# Shaping a nanobody against the putative prophage protein Ps3

The target, Ps3 from Oscillatoriales: MKSALDVARYFLCRVDREAGDTISGLKLQKLVYYAQAWSLVFRSQPLFDRDIEAWVSGPIVRDVWDQYKAYKYSDIPAPDNFEEEFDEDEIEVLEEVWNAYGELSAKHLAELTQSETPWLNARQGLEPAETSTKIISREDMKSCYAPLVEA

The starting nanobody, 122 residues long: EVQVVESGGGLVQPGGSLRLSCAASGFTSGYIEVYMGWYRQAPGNQHERVAIINKFGKTKYPDSVKGRFTISRDNAKNTGYLQMNSLKSEDTAVYYCATGYVNIYLELLVYWGQGTQVTVSS

The two are predicted to dock like this:
């Protein structure tokens, strides 16, 4: 089982910095969220064993927030030394997520997550701008993103 | 663009076996592959899903074929296989291979083969 920070670092290293691409903390959080969601759909197993919270801005993993919050809206650089070894199935999930979502803006990704049932269900009964740390259900993530497995 | 070609259909006696193959080629940028699988259609009926599998080996079968049909795939060849055992006359149908993809809005796009006839008759 990898950590949420390992997943975050995978995506930080995936950014094509030579092409001038950047990544903000908000975008990083959404990619980490989608990686977990699609892992639950594809493999019935999480990539990391941390809860995801339903913040106003969309899904947030607290460990990733704590690590990178000092960058605010600025680009988060690639880590200097990252040698975490993901297995083949983990890499396949991460690359599917990157290929589908990696070119979207942080704003677009946040809006997507805010329109989907996992975040909406965790926010049920809250005002739109109300702060919350309620946990997004793994069951809701699995059922929302699994159109192929419906009966 | 994805192209799908199936093969392996034919005539077989009740209780017999057949193995269907599905070769997929091409790709769809910006989509997530969610399944490869088999559907069947008998005359006068709607399509019935008979087996699906994802890249990670997770499978689903309806009760009508569970225990008799087994889907597998070779990811390196992008090819799926349907092993059909203990065939019954009600399994007679045109079998279609399909590959399903979703975009970021979770809208499904399915690529279909042309179908292969399976006939179970004594």
């Amino acid at each position: 089982m990898k950590s949420a920070l390992d997943v975050a670092r995978y995506f930080l290293c995936r950014v094509d910095r030579e092409a001038g691409d950047t990544i903000s903390g908000l975008k990083l959080q959404k990619l980490v969220y989608y990686a977990q969601a699609w892992s639950l759909v594809f493999r019935s197993q999480p990539l990391f064993d941390r809860d995801i919270e339903a913040w106003v801005s969309g899904p947030i993993v607290r460990d990733v927030w704590d690590q990178y919050k000092a960058y605010k809206y600025s680009d988060i650089p690639a880590p200097d030394n990252f040698e975490e070894e993901f297995d083949e199935d983990e890499i396949e999930v991460l690359e599917e997520v990157w290929n589908a979502y990696g070119e979207l803006s942080a704003k677009h990704l946040a809006e997507l997550t805010q329109s989907e049932t996992p975040w909406l269900n965790a926010r049920q009964g809250l005002e739109p701008a109300e702060t919350s740390t309620k946990i997004i259900s793994r069951e809701d993530m699995k059922s929302c993103y699994a159109p192929l497995v419906e009966a | 663009e994805v192209q799908v070609v199936e093969s392996g259909g034919g005539l077989v006696q009740p209780g017999g076996s057949l193995r269907l193959s599905c070769a997929a080629s091409g790709f769809t940028s910006g989509y997530i592959e969610v399944y490869m699988g088999w559907y069947r259609q008998a005359p006068g009926n709607q399509h019935e899903r008979v087996a699906i599998i994802n890249k990670f080996g997770k499978t689903k079968y309806p009760d009508s074929v569970k225990g008799r049909f087994t889907i597998s795939r070779d990811n390196a060849k992008n090819t799926g296989y349907l092993q059909m055992n203990s065939l019954k006359s009600e399994d007679t149908a045109v079998y279609y291979c399909a590959t399903g993809y979703v975009n970021i809005y979770l809208e499904l796009l399915v690529y279909w083969g042309q179908g292969t006839q399976v006939t179970v008759s004594s």

The site is mostly helical, with nonpolar target residues such as W38, F42, Y101 and L148 alongside acidic ones such as E92, E96 and E150. Numbering runs sequentially along each chain and follows no antibody scheme.

All structures and outcomes here come from computation, not laboratory measurement. Each step mutates the incumbent, the best design so far, and is judged against it.

## CDR2 and neighbouring CDR1

Problem 1. Binder F56 rests against target F42, R43, D89, E92 and V93. What does F to P at position 56 do?

Solution. The mutation is predicted to be very harmful, and no reliable pose emerges. Proline removes a broad aromatic surface and restricts the backbone, and either could be responsible.

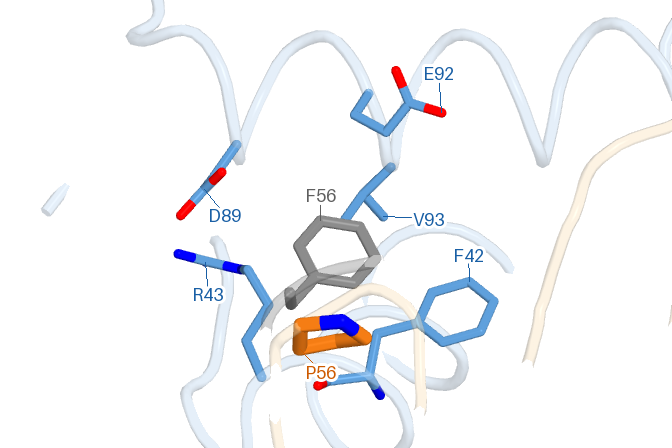
F to P at position 56, overlaid on the earlier pose, with the old side chain gray, the new one orange, and target F42, R43, D89, E92 and V93 blue. Dashes in these pictures mark polar contacts in a single prediction; the text follows the consensus of the predictions, so the two can differ.

Problem 2. Binder Y35, in CDR1, only grazes target L148. How does Y to N at position 35 fare?

Solution. It underperforms in silico, with no dependable placement on the target. Tyrosine's faint contact does not explain the loss.

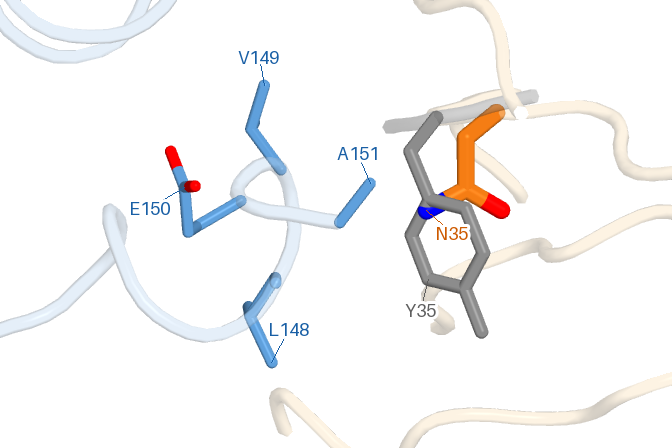
Y to N at position 35, with target L148, V149, E150 and A151.

Problem 3. Binder K58, in CDR2, hydrogen-bonds to target S44. What follows from K to Y at position 58?

Solution. The predicted effect is neutral, so the incumbent stays. Tyrosine lies against target F42 and R43 and hydrogen-bonds to the latter's backbone, perhaps offsetting the lost bond.

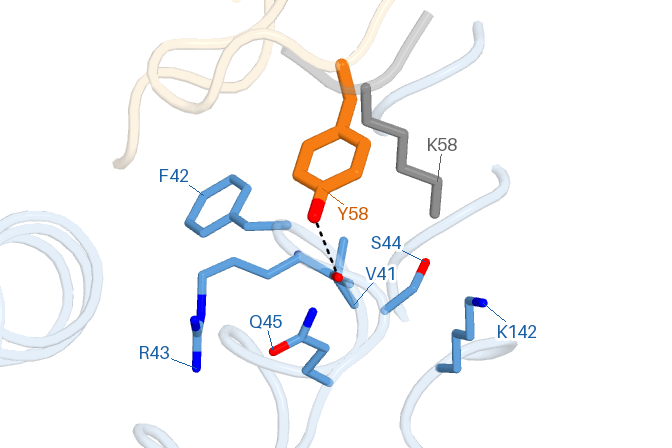
K to Y at position 58, with target F42, R43 and S44.

Problem 4. Back at binder Y35, beside target L148, what about Y to L at position 35?

Solution. The predicted effect is negative. Leucine skims target L148 just as tyrosine does, so contacts offer no explanation, but hydrophobicity alone seems insufficient here.

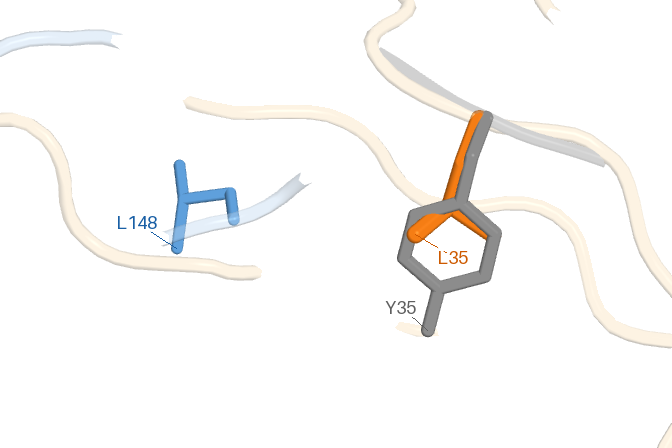
Y to L at position 35, with target L148.

Problem 5. Binder K60, in CDR2, just reaches target E150. How does K to W at position 60 compare?

Solution. It underperforms badly in silico and yields no trustworthy pose. The large indole may be hard to accommodate, though this step cannot separate added bulk from lost charge.

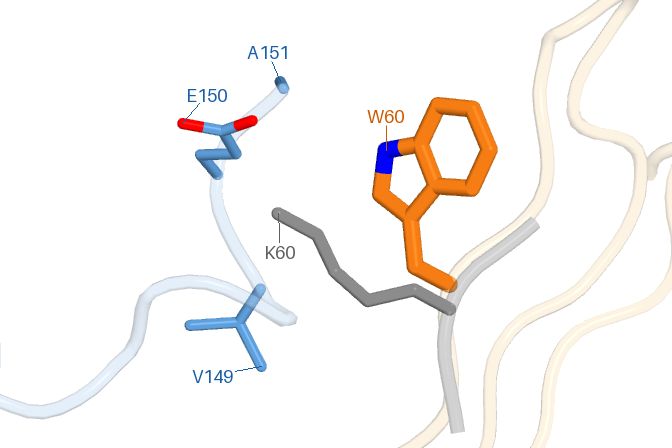
K to W at position 60, overlaid on the earlier pose, with target V149, E150 and A151.

## CDR1 and the target's C-terminal end

Problem 6. Binder V34, in CDR1, sits against target W38 and L148. What does V to D at position 34 do?

Solution. The predicted effect is strongly negative, leaving the pose uncertain. Burying a carboxylate among nonpolar side chains probably strips away its water with nothing in return.

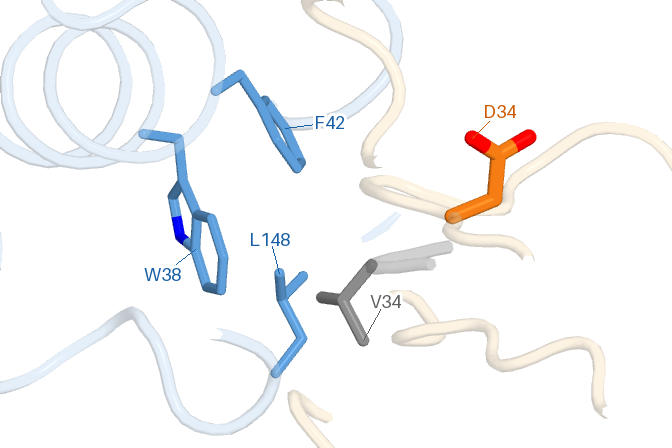
V to D at position 34, overlaid on the earlier pose, with target W38, F42 and L148.

Problem 7. Binder Y31, also in CDR1, brushes target E96. What comes of Y to V at position 31?

Solution. It is predicted to be harmless, without displacing the incumbent. Valine makes only glancing contact with target E96 and A100, suggesting that neither side chain contributes much.

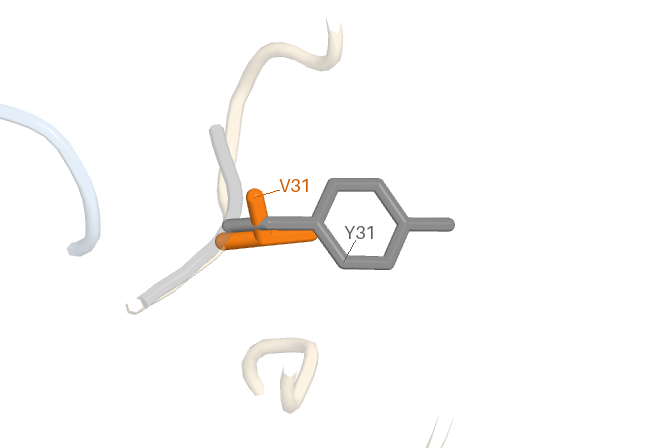
Y to V at position 31, with no target residue near enough to draw.

Problem 8. Binder Y35 still has its marginal contact with target L148. How does Y to F at position 35 fare?

Solution. It ties with the incumbent in silico, and tyrosine stays. Phenylalanine meets target A151. Since asparagine and leucine both fall short, the ring seems to matter more than the hydroxyl, possibly by supporting the nanobody's own structure.

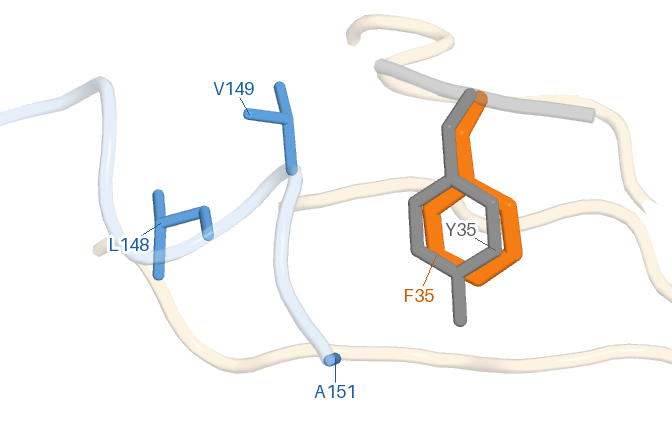
Y to F at position 35, with target L148, V149 and A151.

Problem 9. Binder V34 contacts target W38 and L148. What is the effect of V to T at position 34?

Solution. This mutation is predicted to be harmful. Threonine touches target L148 and V149, and binder L106 gains target E116, but binder positions 34 and 102 both lose their packing against target W38. Threonine is about valine's size, so its polar hydroxyl is the likely cause.

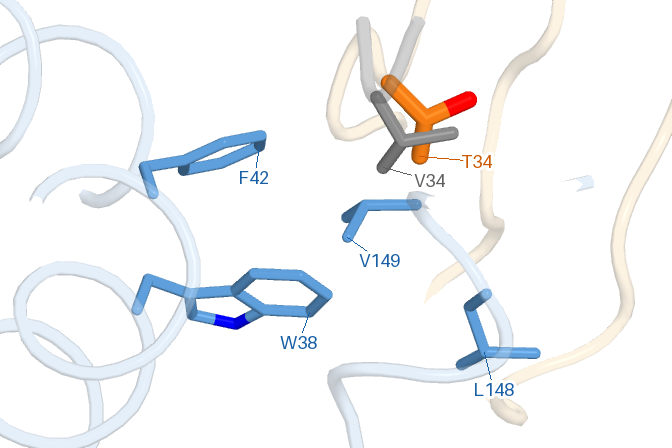
V to T at position 34, with target W38, F42, L148 and V149.

Problem 10. Binder K60 lightly contacts target E150. What about K to I at position 60?

Solution. The predicted effect is neutral, and lysine is retained. Isoleucine leans on target E150. The positive charge appears dispensable, which points to size or shape as tryptophan's difficulty.

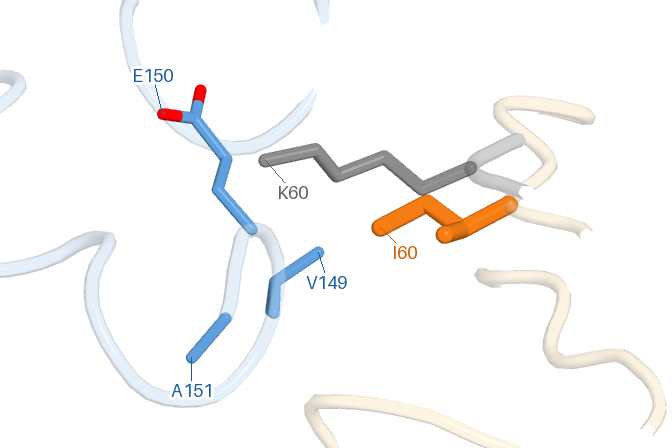
K to I at position 60, with target V149, E150 and A151.

Problem 11. With binder V34 against target W38 and L148, how does V to W at position 34 compare?

Solution. It underperforms by a wide margin in silico and cannot be placed with confidence. Although hydrophobic, tryptophan is probably too large for the space.

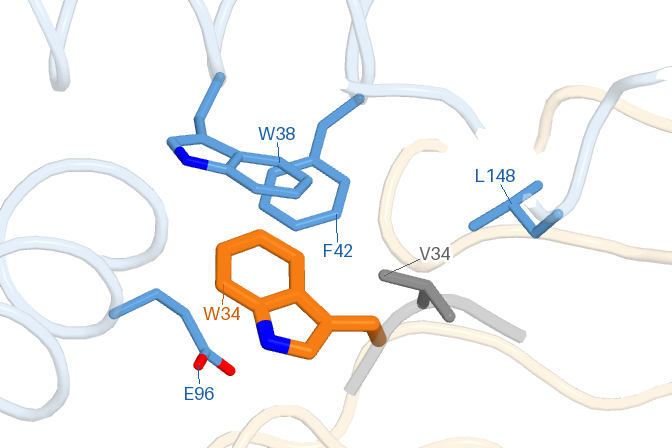
V to W at position 34, overlaid on the earlier pose, with target W38, F42, E96 and L148.

## The loops around target F42 and A100

Problem 12. Binder G30, in CDR1, scarcely meets target N99 and A100. What follows from G to F at position 30?

Solution. The mutation is predicted to be harmless but is not kept. Phenylalanine contacts target E103 and L104, and its backbone hydrogen-bonds to that of target N99. Extra contacts evidently need not improve a design.

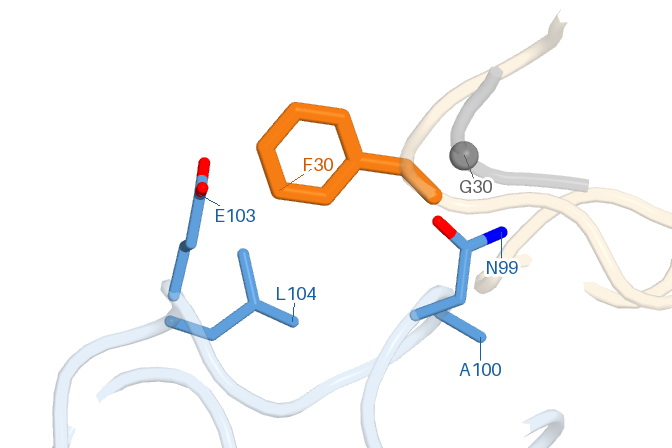
G to F at position 30, with target N99, A100, E103 and L104.

Problem 13. Binder N54, in CDR2, hydrogen-bonds to the backbone of target F42. What does N to Y at position 54 do?

Solution. The predicted effect is negative. Tyrosine lies against target V149 and E150 instead. Binder Y35, K55 and L106 gain target A151, F42 and E116 respectively, while binder V102 loses target W38. The lost bond and packing plausibly outweigh these additions.

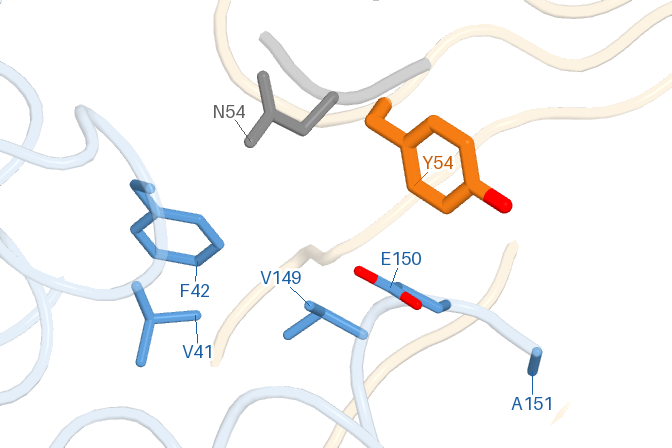
N to Y at position 54, with target V41, F42, V149 and E150.

Problem 14. Binder V34 adjoins target W38 and L148. How does V to L at position 34 fare?

Solution. It outperforms the incumbent in silico and replaces it. Leucine keeps both contacts and adds target V149, probably filling the space better while avoiding polarity and tryptophan's bulk.

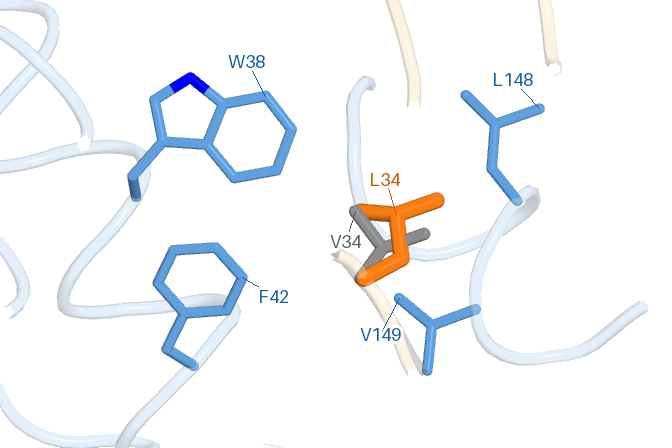
V to L at position 34, with target W38, F42, L148 and V149.

Problem 15. Binder I32, in CDR1, nestles among target W38, F42, A100 and Y101. What comes of I to L at position 32?

Solution. The mutation is predicted to be helpful and is carried forward. Leucine retains those partners and reaches target E96, while binder G30 gains a backbone-to-backbone hydrogen bond with target N99. Moving the side chain's branch point outward may let the loop settle more closely.

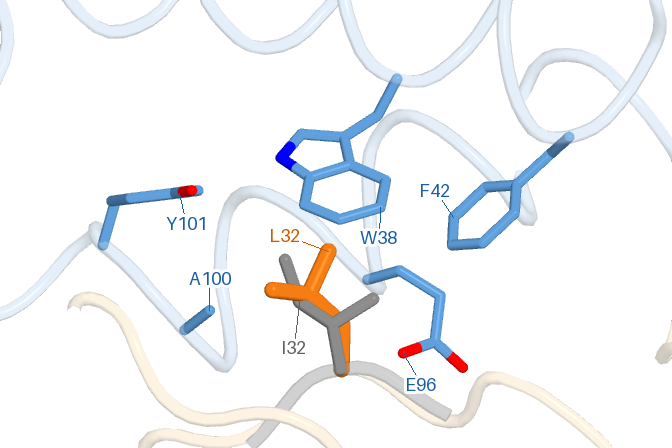
I to L at position 32, with target W38, F42, E96, A100 and Y101.

Problem 16. Binder I104, in CDR3, now contacts target A100, Y101, L104 and L112. What is the effect of I to V at position 104?

Solution. The predicted effect is positive, giving a new incumbent. Valine touches the same residues, so contacts do not explain the gain. A shorter side chain might ease crowding.

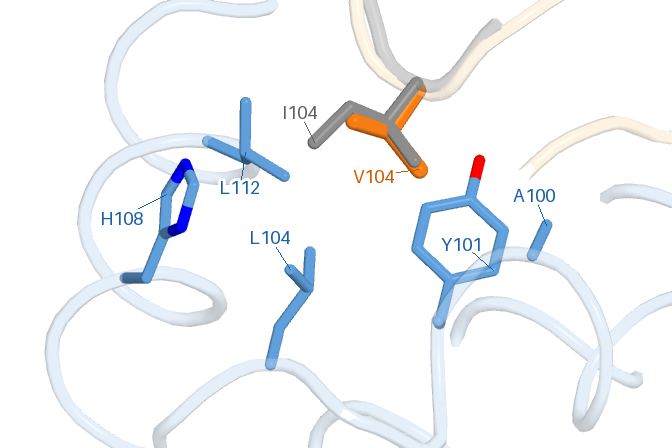
I to V at position 104, with target A100, Y101, L104, H108 and L112.

## The whole interface

The best design overall: EVQVVESGGGLVQPGGSLRLSCAASGFTSGYLELYMGWYRQAPGNQHERVAIINKFGKTKYPDSVKGRFTISRDNAKNTGYLQMNSLKSEDTAVYYCATGYVNVYLELLVYWGQGTQVTVSS

Carrying L32, L34 and V104, it far outperforms the starting nanobody in silico, and its interface is predicted with confidence.

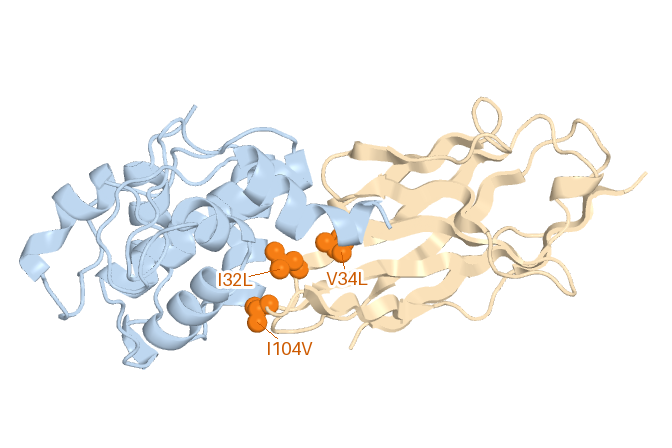
The final complex, with the target pale blue, the binder pale orange and the mutated side chains as orange spheres.

The predictions favor well-fitted aliphatic side chains on this target's nonpolar surface: leucine at binder positions 32 and 34 around target W38, and valine at binder position 104 against target Y101 and L112. They also favor keeping the binder's aromatic F56, its hydrogen-bonding N54 and an aromatic ring at position 35. In the final model, binder K55 forms salt bridges with target E92 and E96, and binder Y105 hydrogen-bonds to target H108, though no step tests either residue.

Binder positions 30, 31 and 58 each tolerate the one substitution tried, and position 60 accepts isoleucine, all without predicted gain. The predictions argue against charged, polar or very bulky residues at binder position 34, loss of the ring at 35, tyrosine at 54, proline at 56 and tryptophan at 60.